# Designing an antibody Fv against ADP-ribosyl-(dinitrogen reductase) hydrolase

The target, from a Halothiobacillaceae bacterium: MELLISQRIKEKLLAKTPPVHEDEIAQCFANRSGKFLIDLRAEHQTDPATRWFIAETNAGRQLKVIFVPTEDGIRIKSAYDPEPAAVRLYYDKAFN

The starting Fv: VH: QVQLQESGPELVKPGASVKISCKASGYDFFFYAMSWVKQSNGKSLEWIGIIRPYINRSNYNQKFKGKATLTVDQASSTAYMQLNSLTSEDSAVYYCVRNTPKTVVFDYWGQGTTLTVSS VL: DIVLTQSPSSIYASLGERVTLTCKASQDIRNLLNWFQQKPGKSPKTLIYRASNLFDGVPSRFSGGGSGQDYSLTISSLEFEDIGIYYCLQVYQYPSTFGGGTRLEIK

At the site, the heavy chain (VH) meets target V87 and Y91 on a helix and E56, R61 and Q62 on strands. The light chain (VL) meets target helix residue D23 and loop residues P18, H21, N58 and A59. Numbering runs sequentially along each chain.

All structures and binding changes here are computed, not measured. Each trial modifies the working design, the best so far, and only improvements are kept.

## Trial 1: VL R50->K

Q: Does VL R50->K leave predicted binding better or worse?

A: Worse. The CDR-L2 arginine rests against target P18, whereas lysine cannot be placed confidently. Both are positive, so arginine's flat guanidinium group may be what suits the proline.

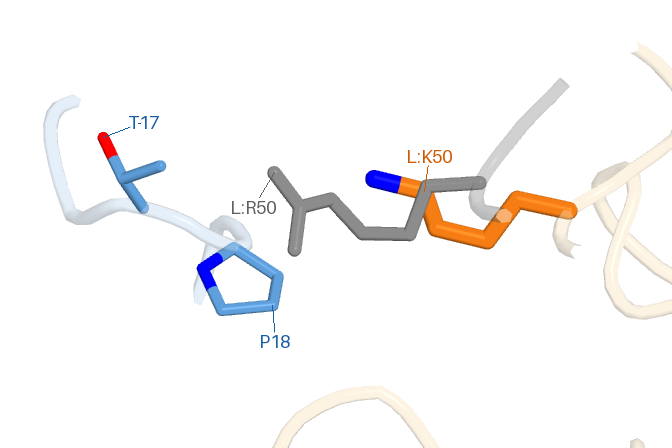
VL R50->K near target T17 and P18, with the old side chain gray, the new orange and the target blue. Here and below, any dashes link polar atoms that lie close in one sampled model; a bond that most other predictions lack is treated as absent in the text.

## Trial 2: VH Y54->K, VL Y94->S

Q: Do VH Y54->K and VL Y94->S improve predicted binding?

A: No, they bring a large regression. VH Y54 hydrogen-bonds to target E56, while VL Y94 lies against target N58 and A59 and hydrogen-bonds to the G60 backbone. Neither replacement is positioned reliably, and losing either ring could be responsible.

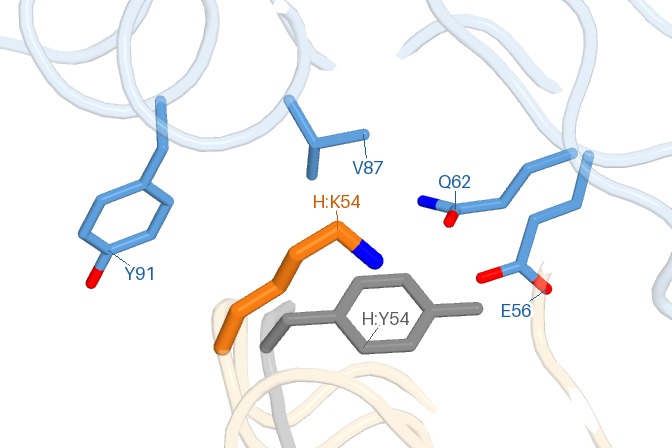
VH Y54->K near target E56, Q62, V87 and Y91.

## Trial 3: VL Y92->N

Q: Is predicted binding lower or higher after VL Y92->N?

A: Essentially the same. The CDR-L3 tyrosine only grazes target D23 and A59, and asparagine grazes A59, so there is apparently little to lose.

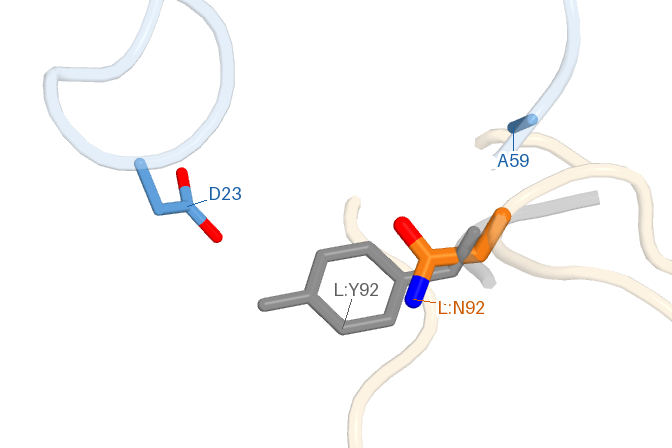
VL Y92->N near target D23 and A59.

## Trial 4: VH Y54->H

Q: Does VH Y54->H make modelled binding better or worse?

A: Neither; it looks about equal. This CDR-H2 position trades its hydrogen bond to target E56 for one to Q62. Histidine also packs against target Y91, which VH F30 leaves, so gains and losses may cancel.

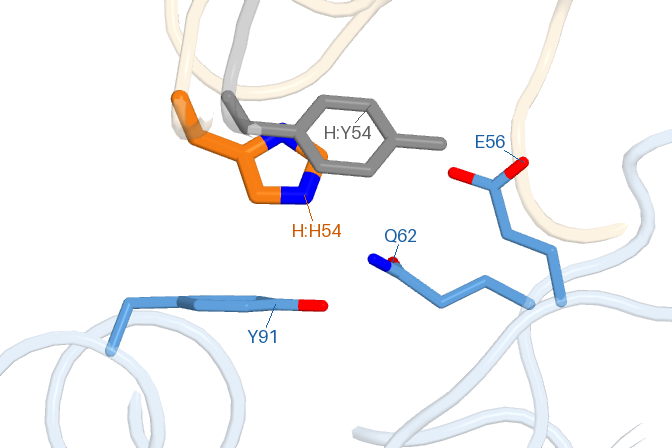
VH Y54->H near target E56, Q62 and Y91.

## Trial 5: VH I55->L

Q: Does VH I55->L improve predicted binding?

A: Yes, and it joins the working design. Both CDR-H2 side chains sit against target Y91 and F95, so the contacts do not explain the gain.

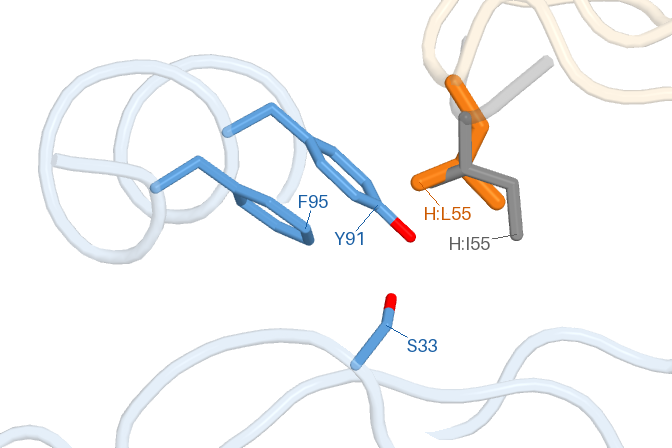
VH I55->L near target S33, Y91 and F95.

## Trial 6: VL R30->N

Q: Is computed binding lower or higher after VL R30->N?

A: Lower. The CDR-L1 arginine lies against target H21 and forms a salt bridge with D23. Short, neutral asparagine merely brushes H21. Losing the charge pair probably outweighs a hydrogen bond gained between VH R57 and the target N31 backbone.

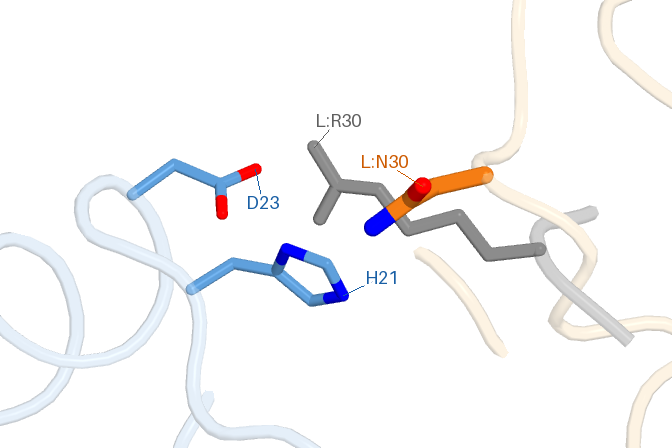
VL R30->N near target H21 and D23.

## Trial 7: VH F31->Y, VH L55->F

Q: Do VH F31->Y and L55->F leave predicted binding better or worse?

A: About equal. In CDR-H1, F31 covers target P84, V87 and R88; tyrosine gives up R88 but hydrogen-bonds to the P82 backbone. VH F55 keeps target F95 and exchanges Y91 for I54 and Y90. The substitutions may each be neutral or may offset one another.

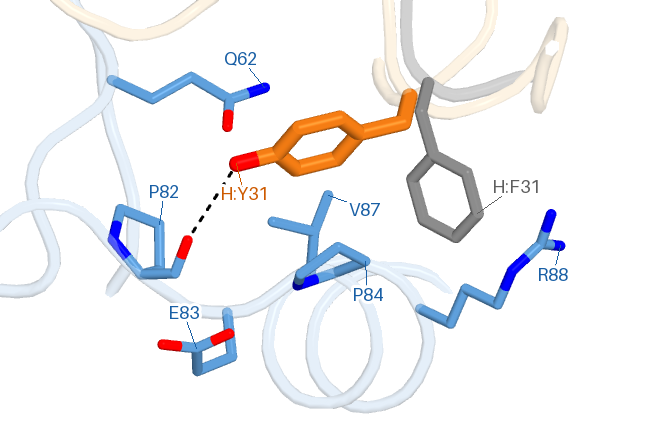
VH F31->Y near target Q62 and P82, E83, P84, V87 and R88.

## Trial 8: VH Y54->W, VL Y92->F

Q: Do VH Y54->W and VL Y92->F improve modelled binding?

A: Yes, and both are carried forward. VH W54 keeps tyrosine's packing against target Y91 but loses its E56 contacts. VL F92, like its predecessor, only skims target A59. A broader ring could suit Y91, but neither substitution is tested alone.

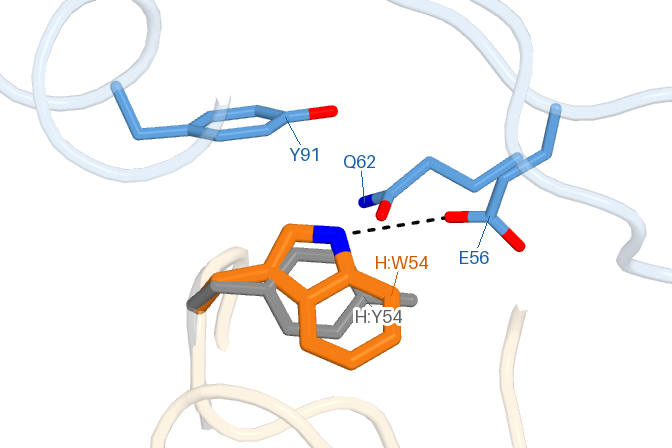
VH Y54->W near target E56, Q62 and Y91.

## Trial 9: VH F31->W

Q: Is predicted binding lower or higher after VH F31->W?

A: Much lower. Tryptophan keeps target V87 and R88 but leaves P84 for Y91. VH F30 loses target R88, although VH W54 gains a hydrogen bond to target Y91. The double ring may be too bulky for this spot on the helix.

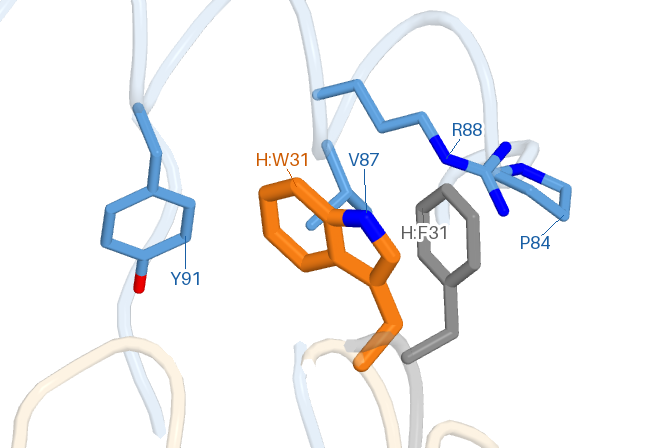
VH F31->W near target P84, V87, R88 and Y91.

## Trial 10: VH F31->D, VH W54->M, VL Y94->L

Q: Do VH F31->D, VH W54->M and VL Y94->L make computed binding better or worse?

A: Far worse. VH D31 forms a salt bridge with target R88 but loses V87. VH M54 spreads from target Y91 to V87 and R88, and VL L94 retains target N58 and A59. Meanwhile VH P101 loses its packing and backbone hydrogen bond with target Q62. Three rings go at once, so no single substitution can be blamed.

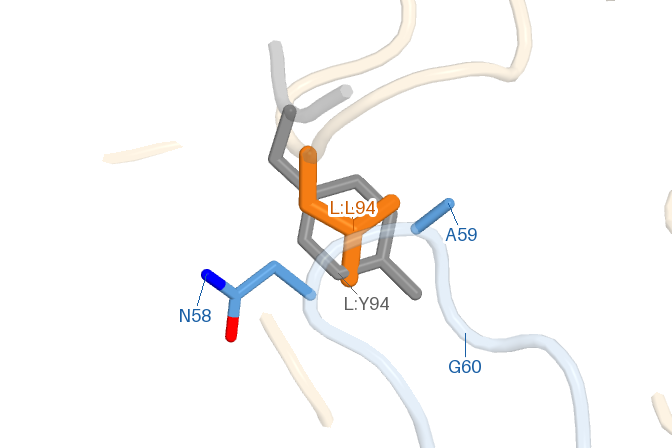
VL Y94->L near target N58, A59 and G60.

## Trial 11: VH F31->E, VH V104->I

Q: Do VH F31->E and V104->I improve predicted binding?

A: No, it falls sharply. Glutamate keeps only target P84 of phenylalanine's partners. In CDR-H3, isoleucine keeps target R61 but loses G60. Putting a charge beside nonpolar P84 and V87 is plausibly costly, though either substitution could contribute.

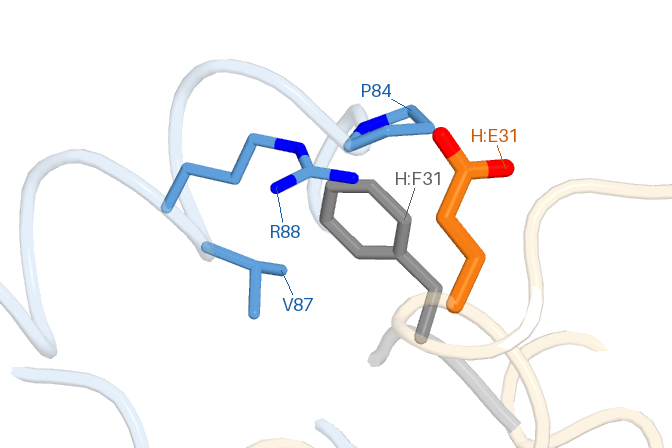
VH F31->E near target P84, V87 and R88.

## Trial 12: VH F31->L, VH R52->Y

Q: Is modelled binding lower or higher after VH F31->L and R52->Y?

A: Much lower. Leucine holds target P84 and V87 but not R88. In CDR-H2, tyrosine gives up arginine's salt bridge to target E56 and just brushes G60. New hydrogen bonds from VH W54 and R57 do not appear to compensate.

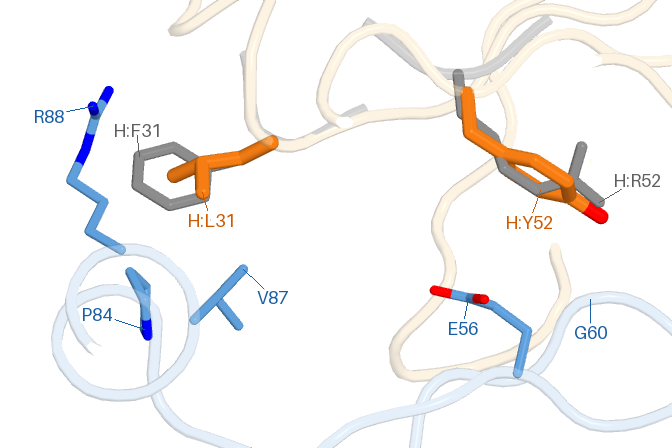
VH F31->L and R52->Y near target E56, G60, P84, V87 and R88.

## Trial 13: VH F30->L, VH R52->Y

Q: Do VH F30->L and R52->Y leave predicted binding better or worse?

A: Far worse. F30, in CDR-H1, rests on target R88 and R52 pairs with target E56, but neither replacement can be placed confidently. Two large drops now share R52->Y, which suggests the salt bridge matters, though each also removes a phenylalanine.

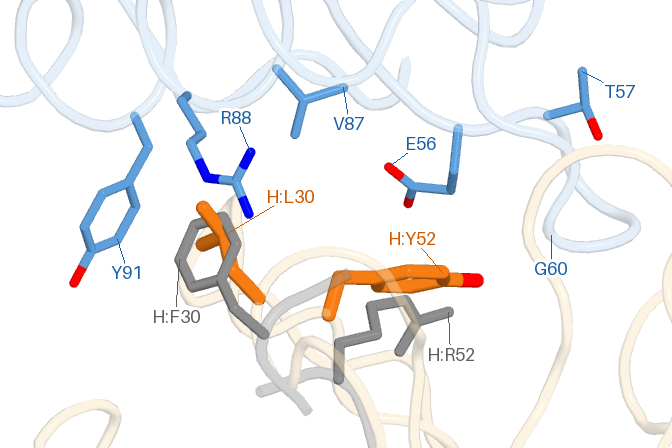
VH F30->L and R52->Y near target E56, T57, G60, V87, R88 and Y91.

## Trial 14: VH N99->V

Q: Does VH N99->V improve computed binding?

A: Yes, and it is kept. Neither residue at this CDR-H3 position touches the target consistently, although VH W54 regains packing against target E56. The effect is presumably indirect, perhaps through the shape of the loop.

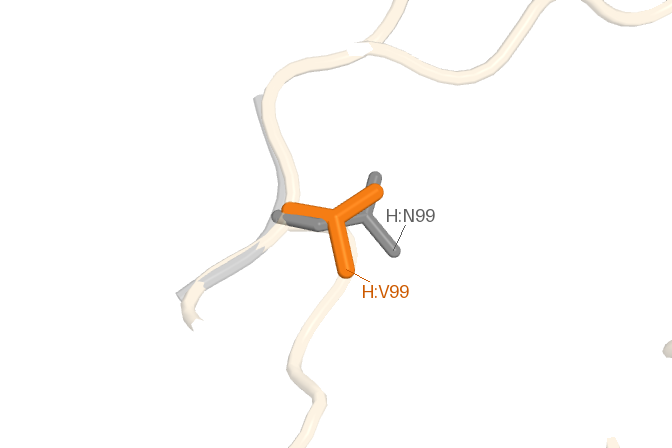
VH N99->V, with no target residue close enough to draw.

## Trial 15: VH L55->S, VH T103->Y, VL F92->R

Q: Is predicted binding lower or higher after VH L55->S, VH T103->Y and VL F92->R?

A: Higher, so all three enter the working design. VH S55 loses target F95 and hardly reaches Y91. VH Y103, in CDR-H3, rests on target P18 as threonine does. VL R92 replaces a glancing contact with target A59 with a salt bridge to D23. That charge pair and a ring against proline are both plausible gains, but the credit cannot be divided.

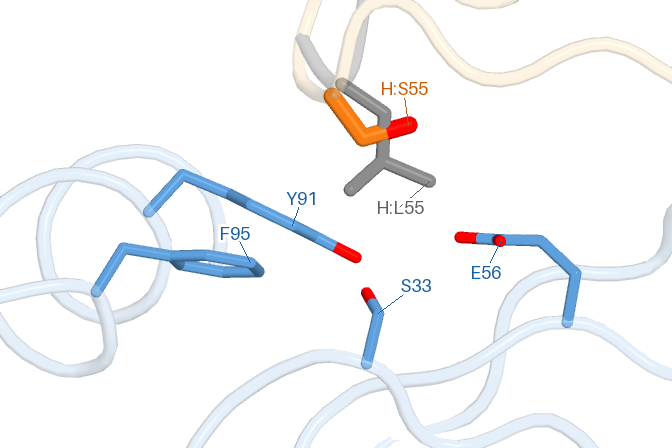
VH L55->S near target S33, E56, Y91 and F95.

## Trial 16: VL Y94->T

Q: Does VL Y94->T make modelled binding better or worse?

A: Far worse. Tyrosine lies along target N58 and A59, with hydrogen bonds to the N58 and G60 backbones. Threonine only grazes N58, and VL R50 also loses target P18. The ring's reach and hydroxyl likely matter, consistent with the drops in trials containing serine or leucine here.

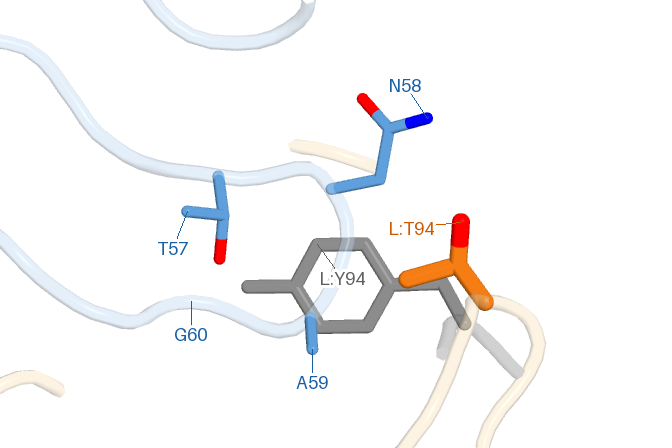
VL Y94->T near target T57, N58, A59 and G60.

## What this target wants

The best design comes from trial 15 and is predicted to bind far better than the start, with a confidently modelled interface. It carries VH Y54->W, I55->S, N99->V and T103->Y, plus VL Y92->R.

Its sequence: VH: QVQLQESGPELVKPGASVKISCKASGYDFFFYAMSWVKQSNGKSLEWIGIIRPWSNRSNYNQKFKGKATLTVDQASSTAYMQLNSLTSEDSAVYYCVRVTPKYVVFDYWGQGTTLTVSS VL: DIVLTQSPSSIYASLGERVTLTCKASQDIRNLLNWFQQKPGKSPKTLIYRASNLFDGVPSRFSGGGSGQDYSLTISSLEFEDIGIYYCLQVRQYPSTFGGGTRLEIK

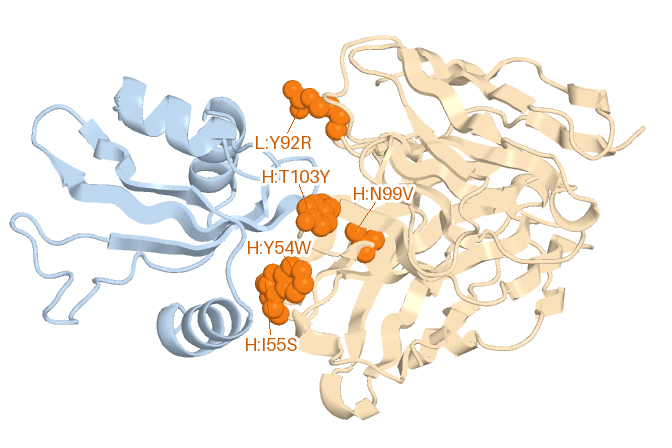
The final complex, with the target pale blue, the binder pale orange and side chains that differ from the start as orange spheres.

The predictions favor aromatic side chains against the target's P84 to Y91 helix: VH F30, F31 and W54, with VH D28 pairing with target R88. They also favor arginines facing target acids, with VH R52 at E56 and VL R30 and R92 at D23. VL Y94 suits the target's N58 to G60 turn, VL R50 and VH Y103 flank target P18, and VH P101 makes a backbone hydrogen bond with target Q62. Valine is preferred to asparagine at VH 99, while VH 55 need not be hydrophobic.

The clearest substitutions to avoid, each predicted to weaken binding on its own, are VH F31->W and VL R30->N, R50->K and Y94->T. Acids or leucine at VH 31 and tyrosine at VH 52 also look unfavorable, though they appear only in combinations.